# Nanobody design against a pilus assembly protein

The target was a pilus assembly protein from Acidobacteriota.

Target sequence: MEFLLSIMTVMFVLFWMWEGTMVVYTYSVLSDSAKEGVRYAMVHGPGNSNCSGPAPSTSSACPDPSADNVAAVVKDYAGYSFHNLSAMQVAVSYPDSTNAASNRVRVVVNYDFVPYIKLPWNPPHLKAVADGRVVN

Starting nanobody, numbered sequentially along the chain: QVQLQESGGGLVQAGGSLRLSCAASGSTDGIGPMGWYRQAPGKLRELVAAINREGRTNYADSVKGRFTISRDNAKNTVYLQMNSLKAEDTAVYYCNAYYEDYYYAATYWGQGTQVTVSS

Predicted complex (target, then binder):
């Protein structure tokens, strides 16, 4: 009886430690992917023929005005690491209204954590944010 | 969740005017930038006008001087006043809004409203 309770307690702790490590690892991947999306957006401003985002009125419209290519870069980067990318959602915004040089770009990655081990918990919603400024 | 409802589209003669409205409902406290996009048949969707929460605006070159975007932050409604309409302005006009709070961010789109400009 005591041996079984000790083993069950140890296995329970190890499973929780494993899931916690996986949450932290997942967040790190989301954060890195958001940063990769920002790096892409920073050099795809109005001076790039393949630009993404809302171009200023002094420039030609971008081929990708909704910044779908930025989101694709984020998802491609995260594809190296995740067992379930379908829970991942990417939001790209330009807080200064345009993708002009020196204007801000913000990439947010949402992920409903998908547990590796069935434990009695509500898995967390993860949000990773990266900010940058368009260089062009 | 945020829902966007466009209104004000329709048929108008060239040189005429229309005013589009886009009302946001639901969890509206986190809404930042809003804007209007349009898509003509067989063409890519393009930005028409955008406005941030502070009122800073941006317009496509093809509509600058003819279209005016404005917003009412109390009602979370954005307006597009379209003047001197041309046949080239015929398209489905979509409203969008960017929402963010501490835990979540998303871009929301309306269903679109048809604007048709006849000669």
């Amino acid at each position: 009886m005591e041996f079984l309770l000790s083993i069950m307690t140890v296995m329970f702790v190890l499973f929780w430690m494993w899931e916690g490590t996986m949450v932290v690892y997942t967040y790190s991947v989301l954060s890195d992917s958001a940063k990769e999306g920002v790096r892409y957006a920073m050099v795809h401003g109005p001076g790039n023929s393949n630009c993404s985002g809302p171009a200023p009125s002094t420039s030609s419209a971008c081929p990708d005005p909704s910044a779908d290519n930025v989101a694709a870069v984020v998802k491609d980067y995260a594809g190296y690491s995740f067992h379930n990318l379908s829970a991942m959602q990417v939001a790209v915004s330009y807080p200064d209204s345009t993708n002009a040089a020196s204007n801000r770009v913000r990439v947010v990655v949402n992920y409903d954590f998908v547990p590796y081990i069935k434990l009695p918990w509500n898995p967390p919603h993860l949000k990773a944010v990266a900010d940058g400024r368009v260089v062009n | 969740q945020v829902q966007l409802q466009e209104s004000g589209g329709g048929l108008v003669q060239a040189g005429g005017s229309l005013r589009l409205s886009c009302a946001a409902s639901g969890s509206t406290d986190g809404i930042g930038p809003m804007g209007w996009y349009r898509q003509a048949p067989g063409k890519l969707r393009e930005l028409v006008a955008a406005i941030n929460r502070e009122g800073r605006t941006n317009y496509a070159d093809s509509v600058k001087g003819r279209f005016t975007i404005s917003r009412d932050n109390a009602k979370n409604t954005v307006y597009l006043q379209m003047n001197s309409l041309k046949a080239e302005d015929t398209a489905v006009y979509y409203c969008n809004a960017y929402y963010e709070d501490y835990y979540y961010a998303a871009t929301y789109w309306g269903q679109g409203t048809q604007v048709t400009v006849s000669s």

All structures and changes in binding were computed predictions, not measurements.

## 1. Y104I

In the starting design, Y104 of the binder's CDR3 rested against target N110. Replacing it with isoleucine was predicted to be damaging, so the starting design remained the running best. The mutant could not be placed reliably on the target. In this binding position, the flat ring may have covered the asparagine better than a short, branched side chain could.

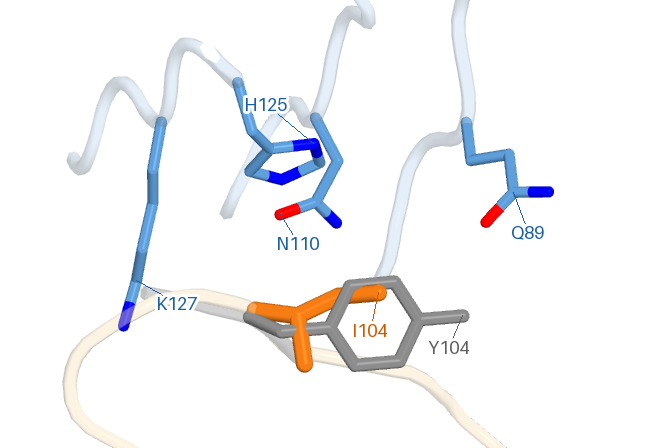
Y104I near target Q89, N110, H125 and K127, with the old side chain in gray, the new one in orange and target residues in blue. Throughout, dashed lines are the polar contacts of just the one model drawn; a bond that most other predictions lack is treated as absent in the text.

## 2. P33F+A105D+A106W

Binder P33, in CDR1, grazed target Y94. In CDR3, A105 lay against target V108 and hydrogen-bonded through its backbone to target N110, while A106 just reached target Q89 and A91. The mutant gave a predicted loss and was dropped. Its binding position was uncertain. A charge beside a hydrophobic valine could have been costly, as could either bulky ring.

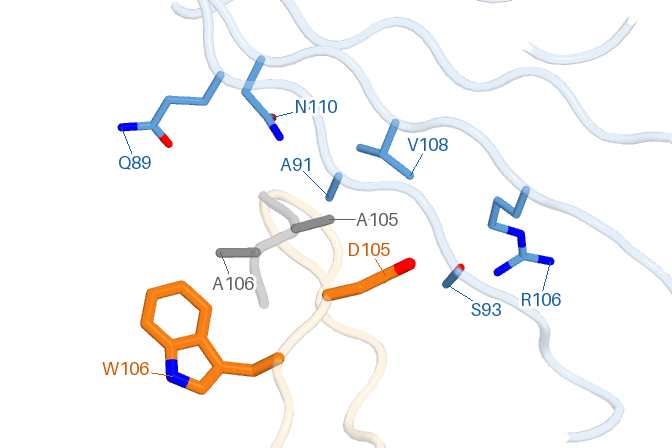
A105D and A106W with target Q89, A91, V108 and N110.

## 3. A106Y

This mutant changed only binder A106, which lightly touched target Q89 and A91. Tyrosine was predicted to be damaging and was not kept. No dependable model of the complex emerged, possibly because there was too little room for a ring.

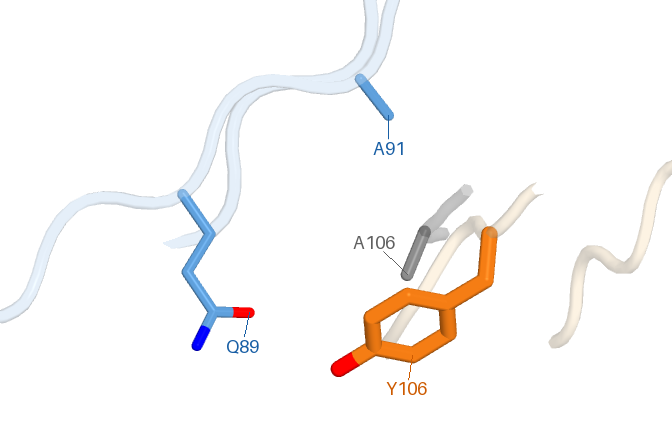
A106Y beside target Q89 and A91.

## 4. A106I

The same binder alanine, at the edge of target Q89 and A91, became isoleucine. The result was a predicted loss, leaving the running best unchanged. The mutant had no clear placement. Taken with the tyrosine result, this suggested that the position suited a small residue better than either aromatic or aliphatic bulk.

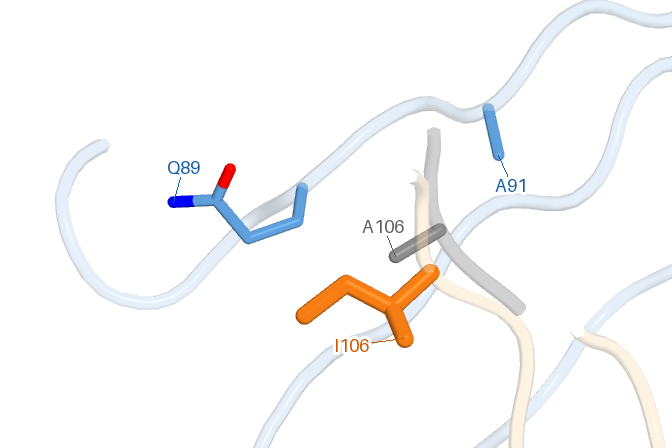
A106I beside target Q89 and A91.

## 5. Y104S

Serine replaced binder Y104, whose side chain lay against target N110. This was predicted to be damaging, and tyrosine stayed. The complex was too uncertain to show new contacts. Neither a small hydroxyl-bearing residue nor isoleucine had substituted for tyrosine, which pointed to a role for the ring in the starting arrangement.

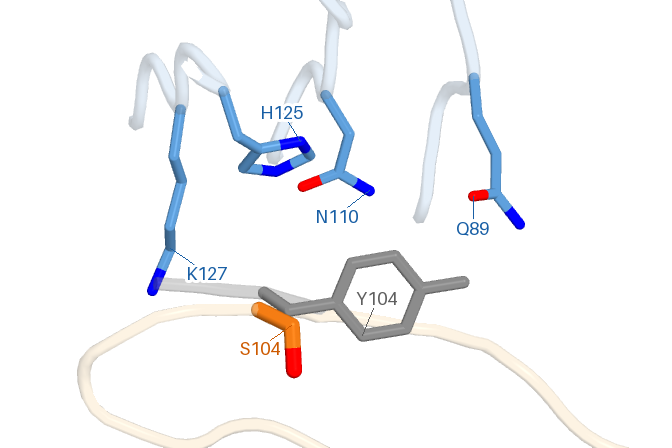
Y104S, laid onto the earlier design's pose, with target Q89, N110, H125 and K127.

## 6. Y98Q

Binder Y98, in CDR3, packed against S93 on a target strand and was changed to glutamine. A predicted loss followed, and the mutant was set aside. It had no well-defined binding position. Glutamine can form hydrogen bonds, but probably lacked the broad, rigid face that tyrosine presented to the strand.

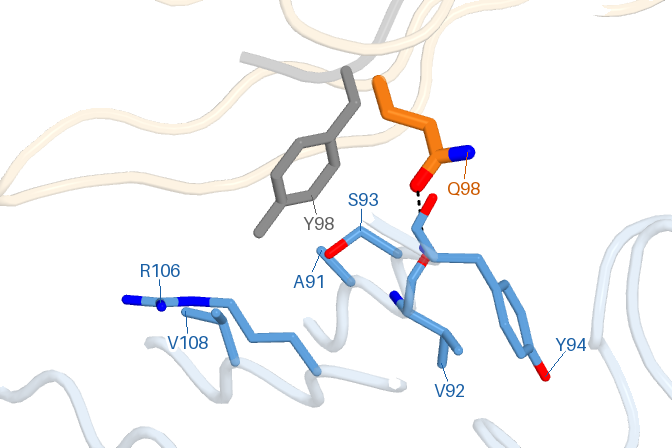
Y98Q with target A91, V92, S93 and Y94.

## 7. N58P+Y59F+Y98F

In the binder's CDR2, N58 hydrogen-bonded to the backbone of target A55 and S57 and leaned on target T98, while Y59 brushed target S57. Binder Y98 sat against target S93. Together the replacements were predicted to be advantageous, and the mutant became the running best.

P58 gave up the hydrogen bonds and packed against target S97 and T98, and F59 kept only the faint contact with target S57. F98 spread over target A91, V92 and S93. Removing its hydroxyl may have let the ring settle along the strand, and proline may have stiffened CDR2, but no single replacement could be credited.

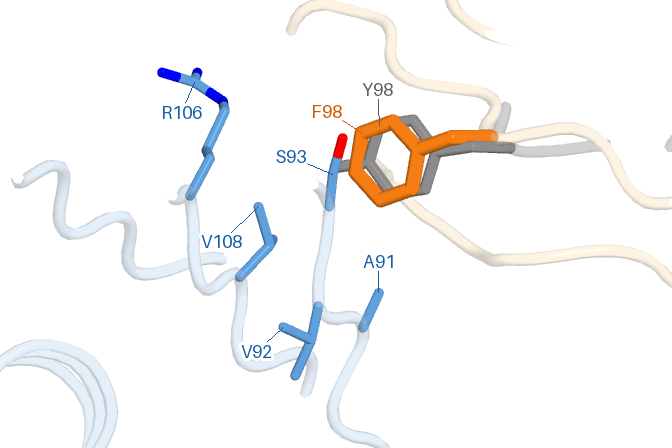
Y98F with target A91, V92, S93, R106 and V108.

## 8. F98W+Y103I+T107I

All three replacements fell in the binder's CDR3. F98 covered target A91, V92 and S93, the backbone of Y103 hydrogen-bonded to target H125, and T107 skimmed target A91 and V92. The predicted loss was large, and none was kept. No reliable complex was obtained. Tryptophan may have crowded the strand, or either isoleucine may have disturbed the loop.

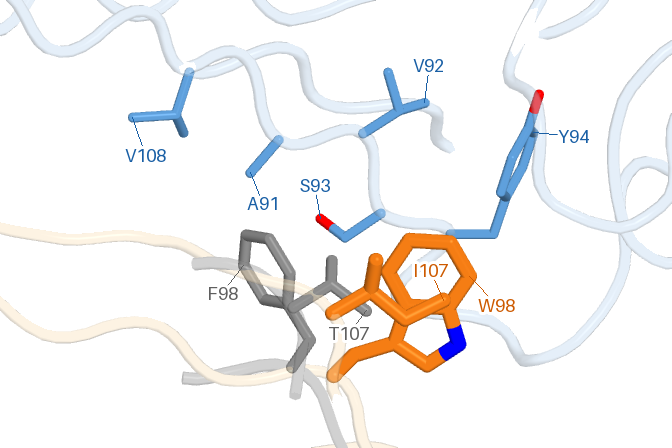
F98W and T107I with target A91, V92, S93, Y94 and V108.

## 9. A50M+F98L+T107N

Binder A50, in CDR2, made slight contact with target S97, as binder T107 did with target A91 and V92. Binder F98 lay along target A91, V92 and S93. The combination was predicted to be strongly damaging and was discarded. Its placement was unresolved. Losing the flat ring at 98 was a plausible cause, although the longer methionine or the asparagine could also have contributed.

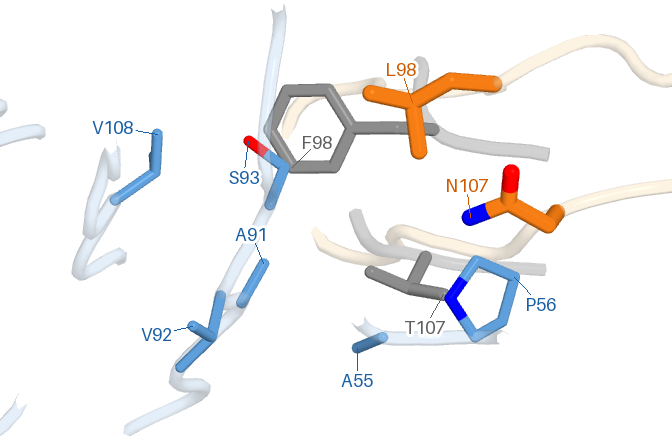
F98L and T107N with target A55, P56, A91, V92 and S93.

## 10. T107Y

Binder T107, which only just reached target A91 and V92, became tyrosine. This brought a large predicted gain and a new running best.

Y107 hydrogen-bonded to the backbone of target A55 and V92 and packed against target A55, P56 and S93. The nanobody also shifted. In its framework, Y37 gained contact with target P56 and S57, and L44 with target T58. Meanwhile, target N110 lost its packing with binder Y104 and its hydrogen bond to the backbone of binder A105. Tyrosine probably helped by bridging a target loop and strand, with its ring supplying packing and its hydroxyl reaching backbone groups too distant for threonine.

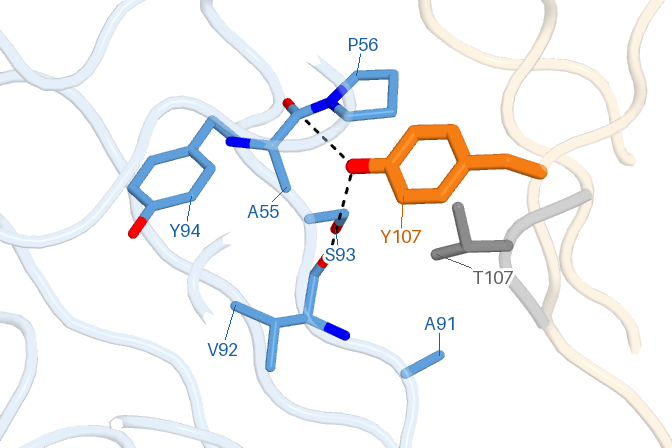
T107Y with target A55, P56, A91, V92, S93 and Y94.

## 11. E54L+R56H+P58W

In the binder's CDR2, E54 formed a salt bridge with target R104, R56 lay against target D96 and hydrogen-bonded to target N103, and P58 rested on target S97 and T98. Replacing all three was predicted to be severely damaging, so the running best stood. New contacts could not be assigned with confidence. The mutant removed charged side chains facing a polar patch and added a large ring, either of which might have spoiled the fit.

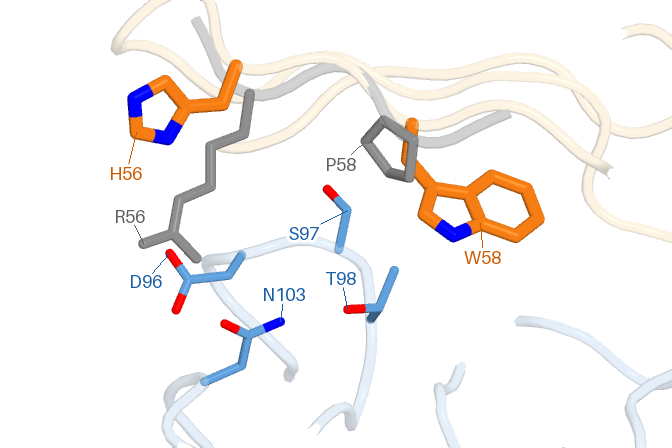
P58W and R56H, laid onto the earlier design's pose, with target D96, S97, T98 and N103.

## 12. Y104I

Isoleucine again replaced binder Y104, which in the running best only grazed target N110. The replacement was predicted to be advantageous and was carried forward.

I104 touched target N110 just as lightly, so the contacts did not explain the gain. The contrast with mutant 1 probably reflected the shift that came with T107Y: once the ring at 104 had stopped packing against the target, there was less to lose by removing it.

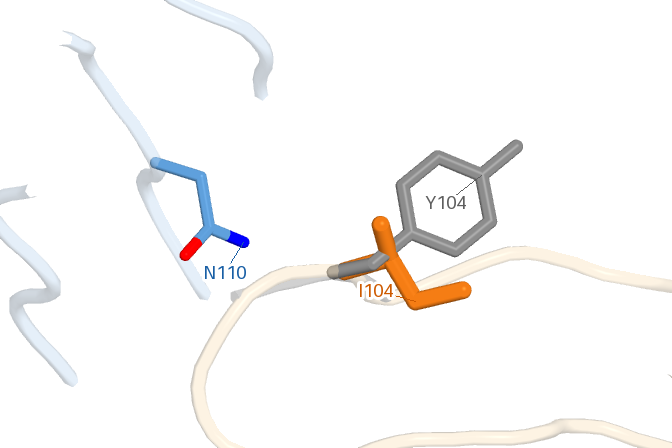
Y104I beside target N110.

## 13. Y102S+Y103L+Y107F

Binder Y102 packed against target H125 and K127 and shared backbone-mediated hydrogen bonds with that histidine, on which binder Y103 also rested. Binder Y107 bonded to the backbone of target A55 and V92 and lay against target A55, P56 and S93. The mutant showed a large predicted loss and was not retained. It yielded no trustworthy complex. The missing hydroxyl at 107 and the missing rings around the histidine were both likely costs, but could not be separated.

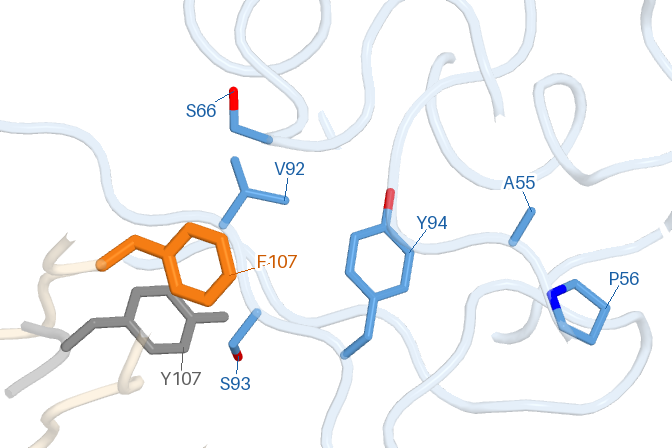
Y107F with target A55, P56, V92 and S93.

## 14. N52G

Binder N52, in CDR2, hydrogen-bonded to the backbone of target P95. Changing it to glycine was predicted to be strongly damaging, and the running best was unchanged. G52 had no consistent contact with the target. In this version of CDR2, the lost bond apparently went uncompensated, and glycine may also have loosened the loop.

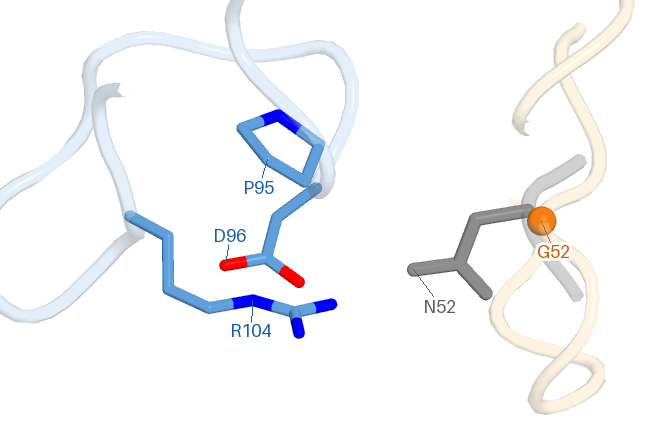
N52G with target P95, D96 and R104.

## 15. N96F

Phenylalanine replaced binder N96, a CDR3 residue in marginal contact with target P56. The outcome was a large predicted loss, so asparagine stayed. F96 found no stable partner on the target, and binder Y107 lost its hydrogen bond to the backbone of target V92. The added bulk may have nudged that tyrosine out of place.

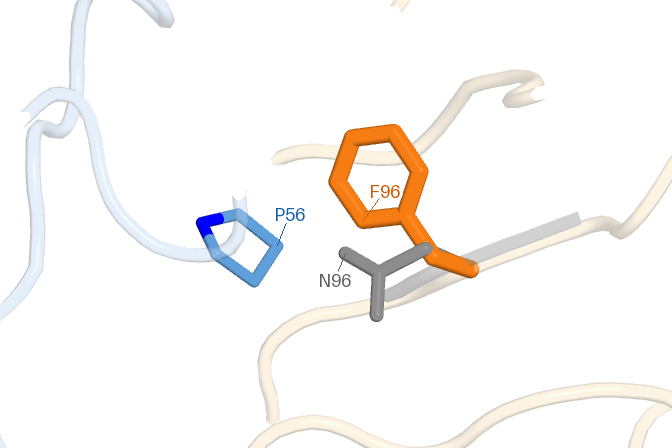
N96F beside target P56.

## 16. P33Q+A50S+F98L

Binder P33 sat against target P95, binder A50 brushed target S97, and binder F98 covered target A91 and S93. These replacements were predicted to be highly damaging and were dropped. The binding position was left in doubt. F98L had now appeared in two losing mutants, consistent with a need for the ring, but disrupting the nonpolar contact between the prolines could also have mattered.

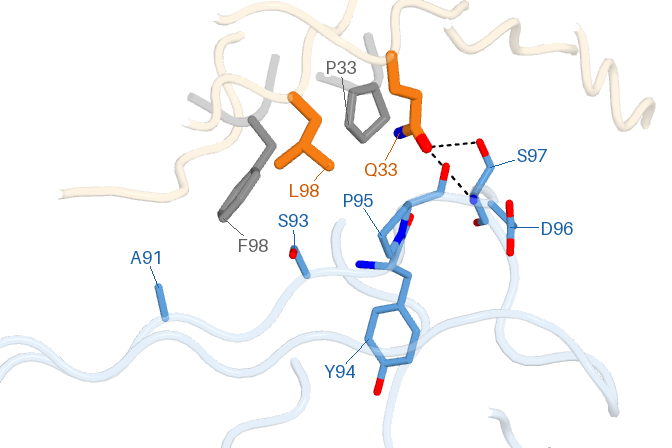
P33Q and F98L with target A91, S93, P95 and S97.

## 17. Y107D

Aspartate replaced binder Y107, which packed against target A55, P56 and S93 and hydrogen-bonded to the backbone of target A55 and V92. A large predicted loss left the running best in place. The mutant could not be positioned with confidence. Aspartate was probably too short to span loop and strand, and it brought a charge where a ring had met alanine and proline.

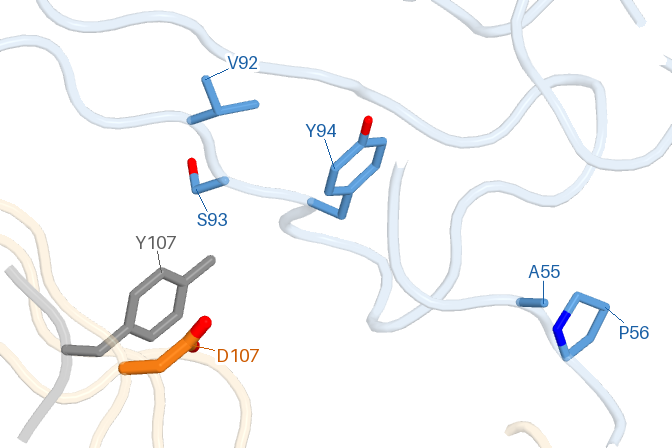
Y107D with target A55, P56, V92, S93 and Y94.

## 18. N52G+P58N

Binder N52 hydrogen-bonded to the backbone of target P95, and binder P58 rested on target S97 and T98. This mutant put glycine at 52 and restored the original asparagine at 58. The pair was predicted to be advantageous and became the running best.

G52 only skimmed target P95 and S97. N58 kept the packing that proline had made and added a hydrogen bond to the backbone of target S97, a residue to which the backbone of binder R56 now also bonded. Against this, binder E54 came close to the like charge of target D96, and binder Y107 lost its bond to the backbone of target A55.

Since N52G alone had been a large predicted loss, its effect depended on position 58. Removing the rigid proline may have let the loop settle around target S97. P58N was not tried alone, so whether glycine added anything remained unknown.

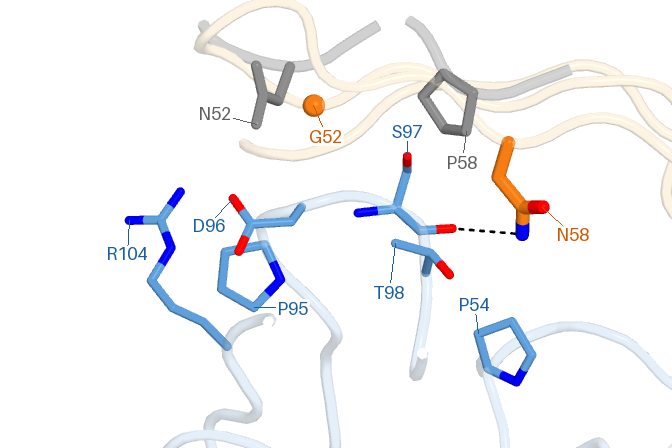
P58N and N52G with target P95, D96, S97, T98 and R104.

## The overall best design

Mutant 18 was the best overall, with a large predicted gain over the start and a confidently modelled interface. It carried N52G+Y59F+Y98F+Y104I+T107Y.

Final sequence: QVQLQESGGGLVQAGGSLRLSCAASGSTDGIGPMGWYRQAPGKLRELVAAIGREGRTNFADSVKGRFTISRDNAKNTVYLQMNSLKAEDTAVYYCNAFYEDYYIAAYYWGQGTQVTVSS

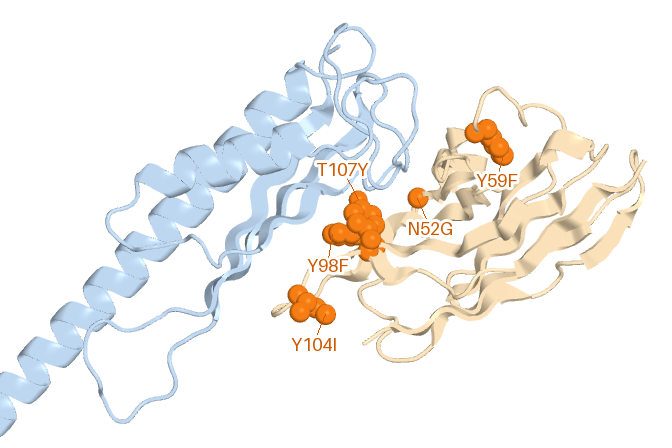
The whole final complex, with the target in pale blue, the binder in pale orange and the side chains that differ from the start as orange spheres.

## What the predictions favored

The clearest preference was for tyrosine at binder 107, with its ring against target A55, P56 and S93 and its hydroxyl at the backbone of target V92. The best designs also had phenylalanine at 98 over target A91 and S93, and proline at 33 against target P95, although neither was isolated as a cause of gain. Framework Y37 and W109 added aromatic packing on target P56.

Elsewhere, the favored interface paired acidic binder residues with basic target ones: E100 with target R106 and K127, and E54 with target R104. Binder Y102 and Y103 offered rings to target H125, and the small binder A105 met target V108. The polar target stretch from D96 to T98 suited binder R56 and N58, alongside G52.

The predictions argued against bulk at binder 96, against bulk at 106 in the starting arrangement, and against glutamine at 98, aspartate at 107 or G52 combined with P58. Position 104 favored tyrosine while it packed against target N110 and isoleucine after the nanobody shifted, so a rejected replacement could be worth revisiting once its surroundings had changed.